Mutations in a minibinder designed against a CpXC domain-containing protein

The target is a CpXC domain-containing protein from Euryarchaeota.

Target sequence: MKIKKSIDELKKIKFNVKCPNCGQKIKFKEEIDLEAAFDVPNSVLEKFDSTLFQCECGNEFFGAETEESELIDDLIEVFNELKEEGRVSYENRIFSLDIGVFDGLKYLKRLKDIGDKYDRGDIFE

Starting sequence of the binder: ELVTIRARVRDDGGRPRVSIEVESDDLEVAMVGMIVALASLMVEYLLATGDTSGPYGFTRRDLLRLRRDVRRWQRVFRRLVARRERARQ

The predicted pose of the binder on its target:
Amino acid sequence: MKIKKSIDELKKIKFNVKCPNCGQKIKFKEEIDLEAAFDVPNSVLEKFDSTLFQCECGNEFFGAETEESELIDDLIEVFNELKEEGRVSYENRIFSLDIGVFDGLKYLKRLKDIGDKYDRGDIFE
Amino acid sequence: ELVTIRARVRDDGGRPRVSIEVESDDLEVAMVGMIVALASLMVEYLLATGDTSGPYGFTRRDLLRLRRDVRRWQRVFRRLVARRERARQ
């Protein structure tokens, strides 16, 4: 398998944020060091929470005021549990997971329930 | 390419385990790829073996429901990767 990529293009987080006033979707894009994000996942939440978004409807809001802040926090909780259990690692640009099949199903159900709670089926699109 | 996924099921003292490695600098592609690979392997393994005796009591009906969701997630993931590859041209 072959990969050739610009480093700047490959270290970004991208997802949609809904305006609390009108529901319009605004893209959040952030360049991130993947090793740092793995080591200190809360740094991603802190960056998101402090971002000022401006909507076409005229509303201005910080990420901290959005449902997506709670979504990111819930996802970080799951990730931190997996990391503390030694089930995930990140090394040499490879993200690794090793888990028992039934434990894996449990975590997949938690992740699906989080996605459903915030109605974020579009996060996978 | 944008992402490489290596995944397998192995036996560990009579208990099945999934091992997945994802290589990608795109965090969203890496995370979605990990989730889809995990779900794909676990569901197909459990359906193929018929094993519903695990500690969480998954029925065959539960597994068939989960497989439909996984197939949807696979399509979403393929579209995500295709969009990210086009954006690089």

All structures and binding outcomes here come from computed predictions, and none has been measured.

With Arg17Gln introduced in the first step, the predicted affinity of the binder for the target falls. Arg17, on the binder's second strand, forms a salt bridge with target Asp98 and lies against Ile99 and Gly100. Glutamine offers only a hydrogen bond to the Gly100 backbone, so the lost charge pairing and packing probably explain the drop. The starting design remains the reference.

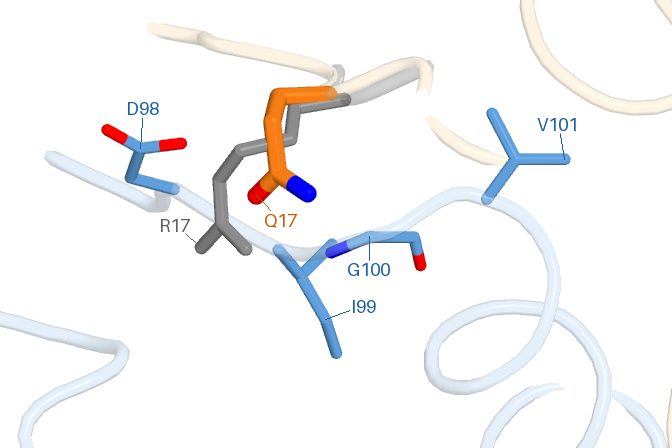
Arg17Gln near target Asp98, Ile99, Gly100 and Val101, with the old side chain in gray, the new one in orange and target residues in blue. Each close-up shows one of several predicted models, with close polar atoms joined by dashes; a bond that most other predictions lack is treated as absent in the text.

If Glu1Pro is made in this binder, predicted binding goes up. The terminal glutamate only grazes target Lys2, Ile3 and Lys5, and proline makes no lasting contact. Binder Ile20 and Leu27 gain packing while Leu46 loses some, but the contacts give no clear reason for the improvement. This design becomes the reference.

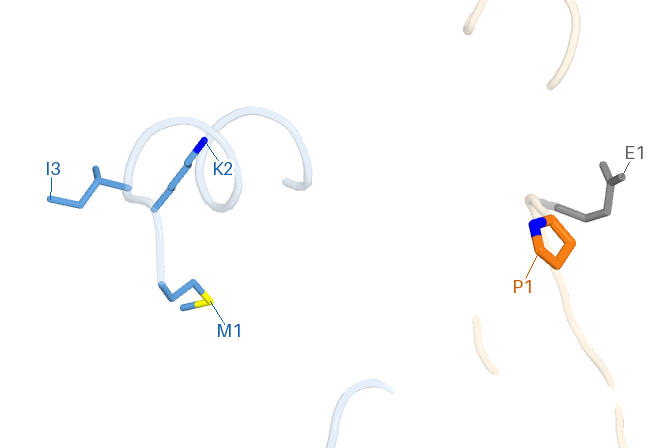
Glu1Pro beside target Met1, Lys2 and Ile3.

For Leu27Met + Leu38Phe + Met42Gln + Tyr56Trp, the computed verdict is favorable. The pose shifts. In the binder's first helix, Met27 keeps target Phe95 but gives up Ile13, Ile32 and Leu34. Phe38 retains Leu97 and trades Leu108 for Ile99, Gly104, Tyr107 and Leu111, a largely hydrophobic patch suited to an aromatic ring. Gln42 adds hydrogen bonds to the Val101 and Gly104 backbone but loses Leu105, which binder Trp56 now touches from its loop. No single mutation can be credited, and all four enter the reference.

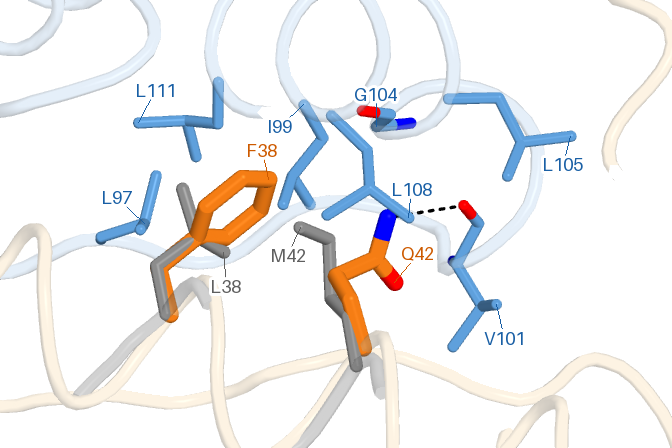
Met42Gln and Leu38Phe among target Leu97, Ile99, Val101, Gly104, Leu105, Leu108 and Leu111, with the old binder laid onto the new pose.

With Gln42Met introduced, the predicted affinity rises. The restored methionine gives up the backbone hydrogen bonds, keeps target Val101, Gly104 and Leu108, and regains Leu105. A flexible nonpolar side chain apparently suits this surface better than an amide, which is costly to strip of water. The previous gain therefore seems to have come despite Gln42. Met42 is carried forward.

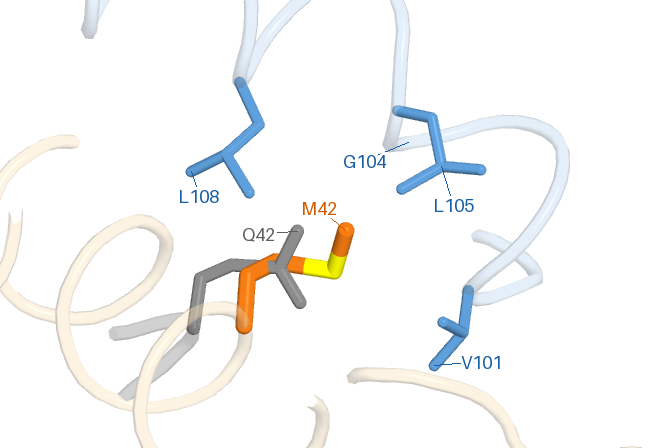
Gln42Met against target Val101, Gly104, Leu105 and Leu108.

If Arg10His + Met27Leu + Ala30Tyr + Leu63Phe is applied, predicted binding goes down sharply. Binder His10 forms a hydrogen bond with target Asp98 where arginine made a salt bridge. Leu27 leaves Phe95 for Ile13 and Leu34, Tyr30 touches both Phe95 and Leu34, and Phe63 reaches Leu105. The pose shifts, and binder Ile20 no longer packs against Leu97. Weaker charge pairing or the added bulk at position 30 could be responsible, but the effects cannot be separated. The reference is unchanged.

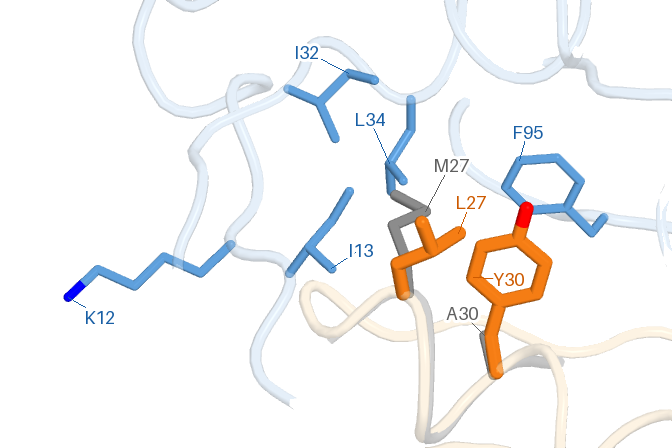
Met27Leu and Ala30Tyr near target Lys12, Ile13, Ile32, Leu34 and Phe95, with the old binder laid onto the new pose.

For Ile20Val, the computed verdict is neutral. Both residues pair with the backbone of target Leu97 and rest against it, so the extra carbon of isoleucine appears dispensable in this strand. Here and after other neutral steps, the reference stays as it is.

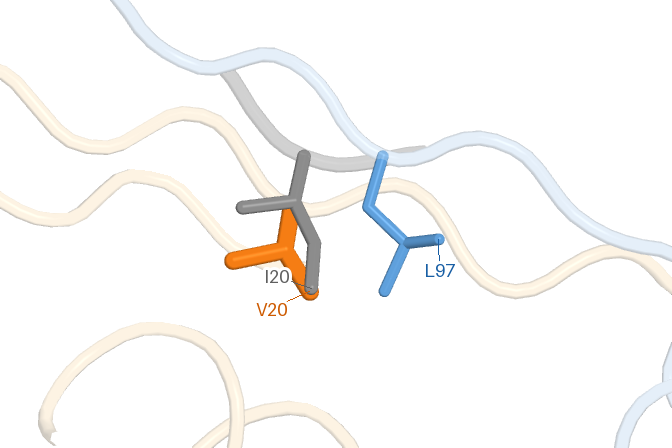
Ile20Val next to target Leu97.

With Glu21Met introduced, the predicted affinity holds steady. Either side chain lies along target Ile94, which suggests that this strand position needs no charge.

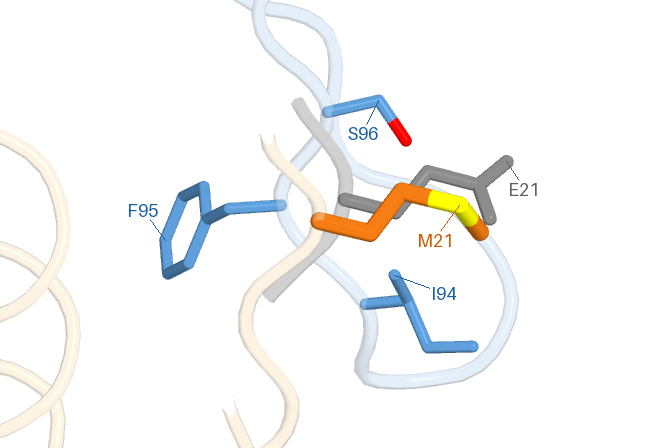
Glu21Met beside target Ile94, Phe95 and Ser96.

If Thr52Ala is made, predicted binding stays put. Neither residue at this loop position contacts the target consistently. A salt bridge between binder Asp25 and target Arg93 returns, without evident benefit.

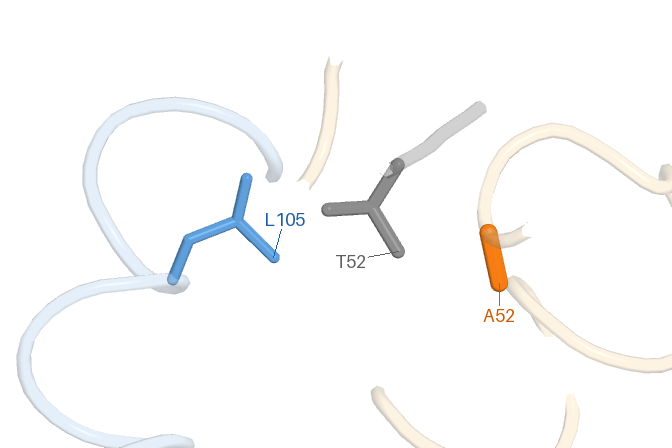
Thr52Ala with target Leu105.

For Ile35Ser, the computed verdict is unfavorable. Ile35, in the binder's first helix, sits among target Leu75, Val78, Phe79 and Leu111, whereas serine hardly reaches Leu111. The small polar residue probably leaves this hydrophobic pocket unfilled. The reference keeps isoleucine.

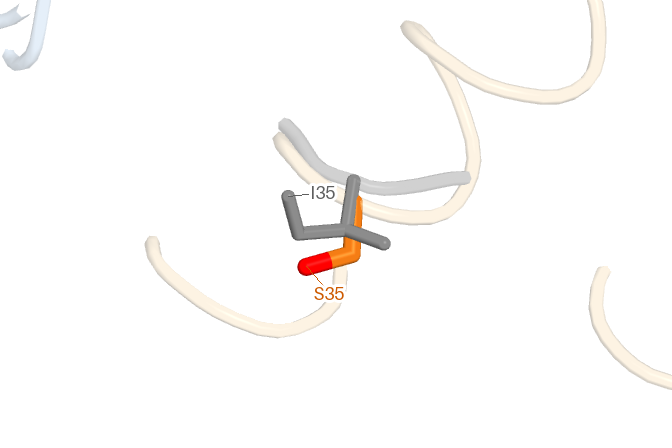
Ile35Ser, with the old binder laid onto the new pose and no target residue close enough to be drawn.

With Tyr45Trp introduced, the predicted affinity is about the same. Both rings rest on target Val101 from the first helix, and the larger one finds no new partner.

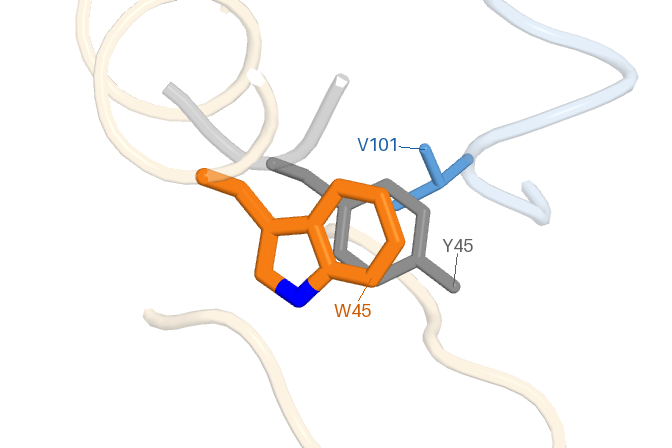
Tyr45Trp against target Val101.

If Leu80Tyr is made, predicted binding stays level. This residue in the binder's second helix covers target Ile72 in either form, so an aliphatic or aromatic side chain seems to serve. Binder Arg72 loses its contacts with target Glu67 and Arg120 at no apparent net cost.

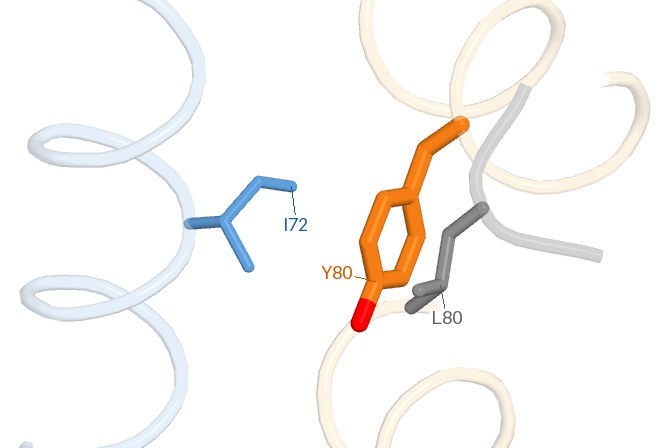
Leu80Tyr against target Ile72.

For Val76Arg, the computed verdict is unfavorable. Val76, also in the second helix, nestles against target Glu68, Leu71 and Ile72. In a shifted pose, arginine instead meets Gly121 and Asp122 and forms a salt bridge with Glu125, while binder Met27 and Glu28 lose target Phe95 and Ile76, respectively. A long charged side chain probably cannot fit the valine's site, and the new polar contacts do not compensate. Valine is retained.

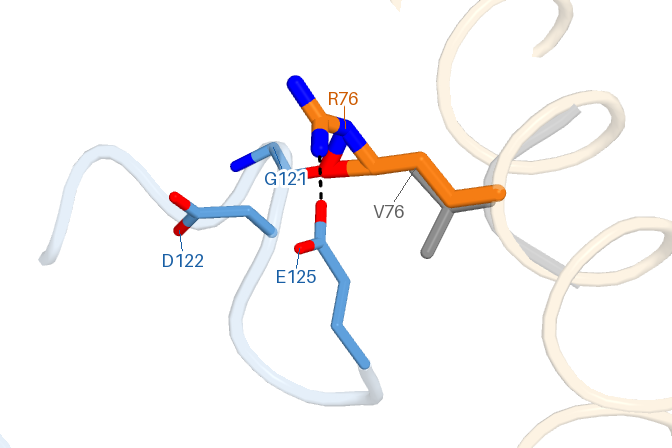
Val76Arg with target Gly121, Asp122 and Glu125, with the old binder laid onto the new pose.

With Arg65Ile introduced, the predicted affinity holds steady. The second helix loses a salt bridge to target Asp119, and isoleucine only brushes Lys112. That bridge may matter little because binder Arg68 also pairs with Asp119 in the reference.

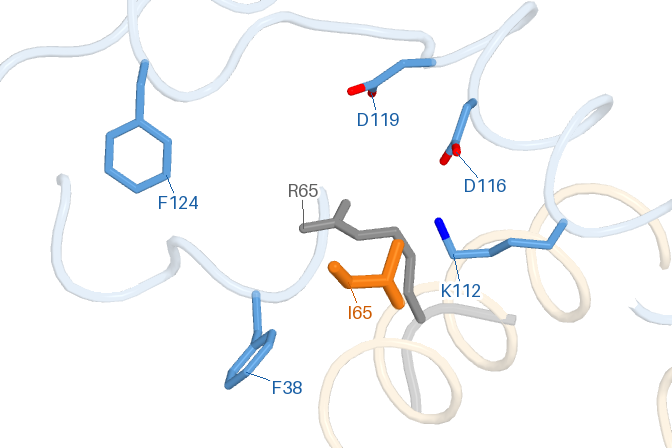
Arg65Ile near target Phe38, Lys112, Asp116, Asp119 and Phe124.

If Arg71Lys is made, predicted binding stays put. Arginine has no stable partner on the target, whereas lysine forms a salt bridge with Asp39 in a target loop. Such a pair may gain little over contact with water.

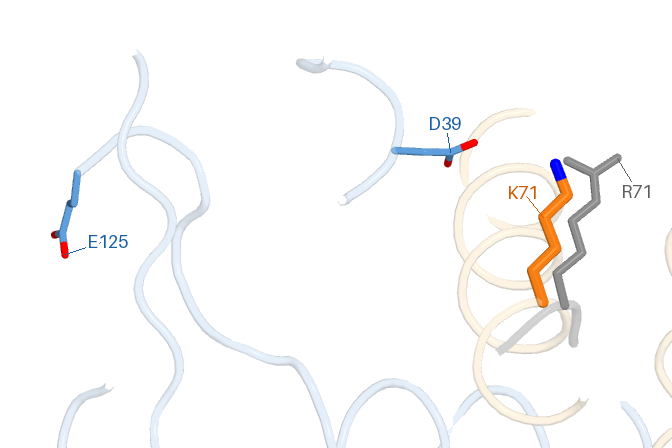
Arg71Lys near target Asp39 and Glu125.

For Ala39Phe, the computed verdict is neutral. Alanine in the first helix only skims target Leu108 and Leu111, while phenylalanine packs against Leu75, Val78, Tyr107 and Leu111. However, binder Ile35 loses Leu111 and Phe38 loses Gly104, so the ring may largely redistribute packing in an already occupied site.

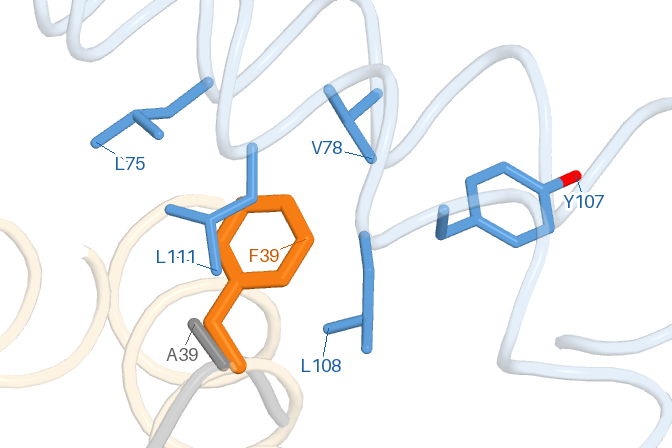
Ala39Phe among target Leu75, Val78, Tyr107, Leu108 and Leu111.

With Arg72Ile introduced, the predicted affinity changes little. Binder Arg72 forms a salt bridge with target Glu67 and a hydrogen bond to the Tyr118 backbone, but also lies against the like-charged Arg120. Isoleucine drops all of these and just grazes Leu45. The lost attraction and relieved repulsion may roughly cancel.

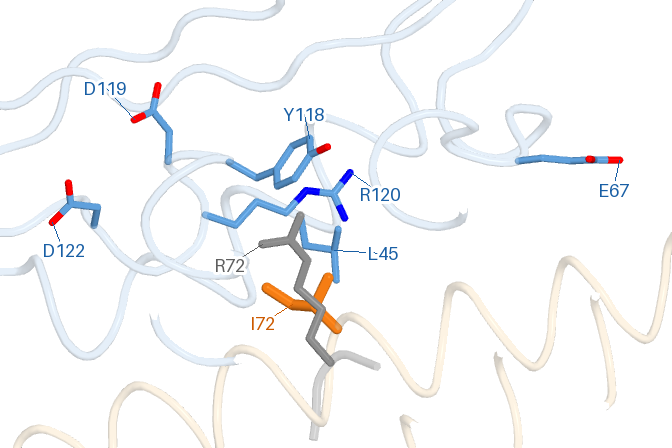
Arg72Ile near target Leu45, Glu67, Tyr118, Asp119, Arg120 and Asp122.

If Asp69His is made, predicted binding stays level. Asp69, in the second helix, touches target Gly115 and sits near the like-charged Asp116. Histidine keeps Gly115, forms hydrogen bonds with Asp116 and reaches Asp119. Binder Arg72 meanwhile loses its salt bridge with Glu67, which may offset the better local chemistry.

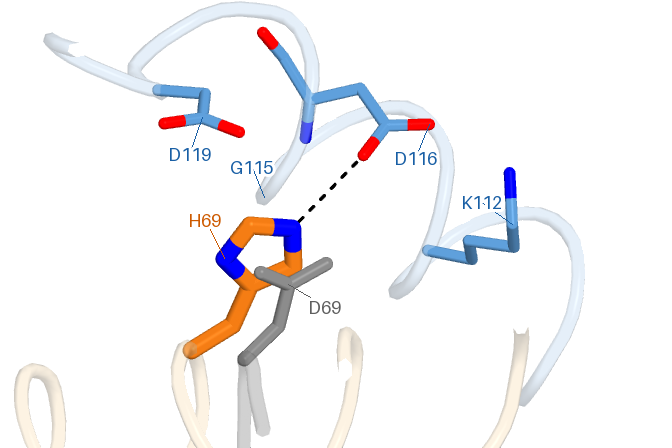
Asp69His near target Lys112, Gly115, Asp116 and Asp119.

For Leu46Asp, the computed verdict is unfavorable. Leu46, in the first helix, packs against target Leu105, whereas aspartate makes only glancing contact with Val101 and Leu105. The pose shifts, again separating binder Met27 from target Phe95. A short charged group probably suits this nonpolar patch poorly, and the reference keeps leucine.

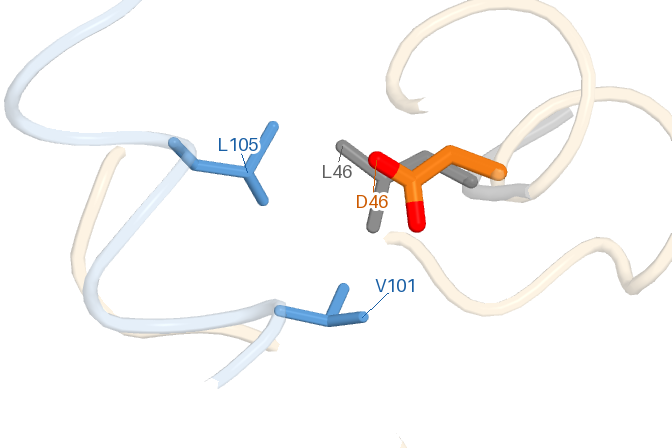
Leu46Asp near target Val101 and Leu105, with the old binder laid onto the new pose.

The best design overall is the reference set by Gln42Met, which differs from the start by Glu1Pro + Leu27Met + Leu38Phe + Tyr56Trp. It is predicted to bind far better than the starting design, and its interface is modelled with confidence.

Final sequence: PLVTIRARVRDDGGRPRVSIEVESDDMEVAMVGMIVAFASLMVEYLLATGDTSGPWGFTRRDLLRLRRDVRRWQRVFRRLVARRERARQ

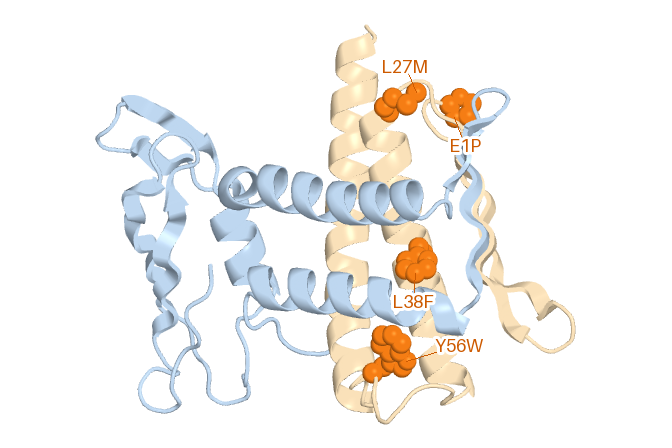
The whole final complex, with the target in pale blue, the binder in pale orange and the side chains that differ from the start as orange spheres.

For this target, the predictions favor a binder that combines strand pairing with hydrophobic helical packing. Binder residues 16, 18, 20 and 22 pair with the target backbone from Val101 to Phe95, and arginine at 17 is preferred to glutamine beside target Asp98. The first helix needs sizeable nonpolar side chains: Ile35 in the pocket around target Leu75 and Phe79, Met42 between Val101 and Leu108, and Leu46 on Leu105. Met27, Phe38 and Trp56 belong to the favored design, although their separate contributions are unknown. In the second helix, compact Val76 suits target Leu71 and Ile72.

The predictions argue against the polar or charged replacements tried at binder positions 35, 42, 46 and 76, even where they bring new hydrogen bonds or a salt bridge. Larger rings at 39, 45 and 80, and changes to the charged residues at 65, 69, 71 and 72, are tolerated but bring no predicted gain.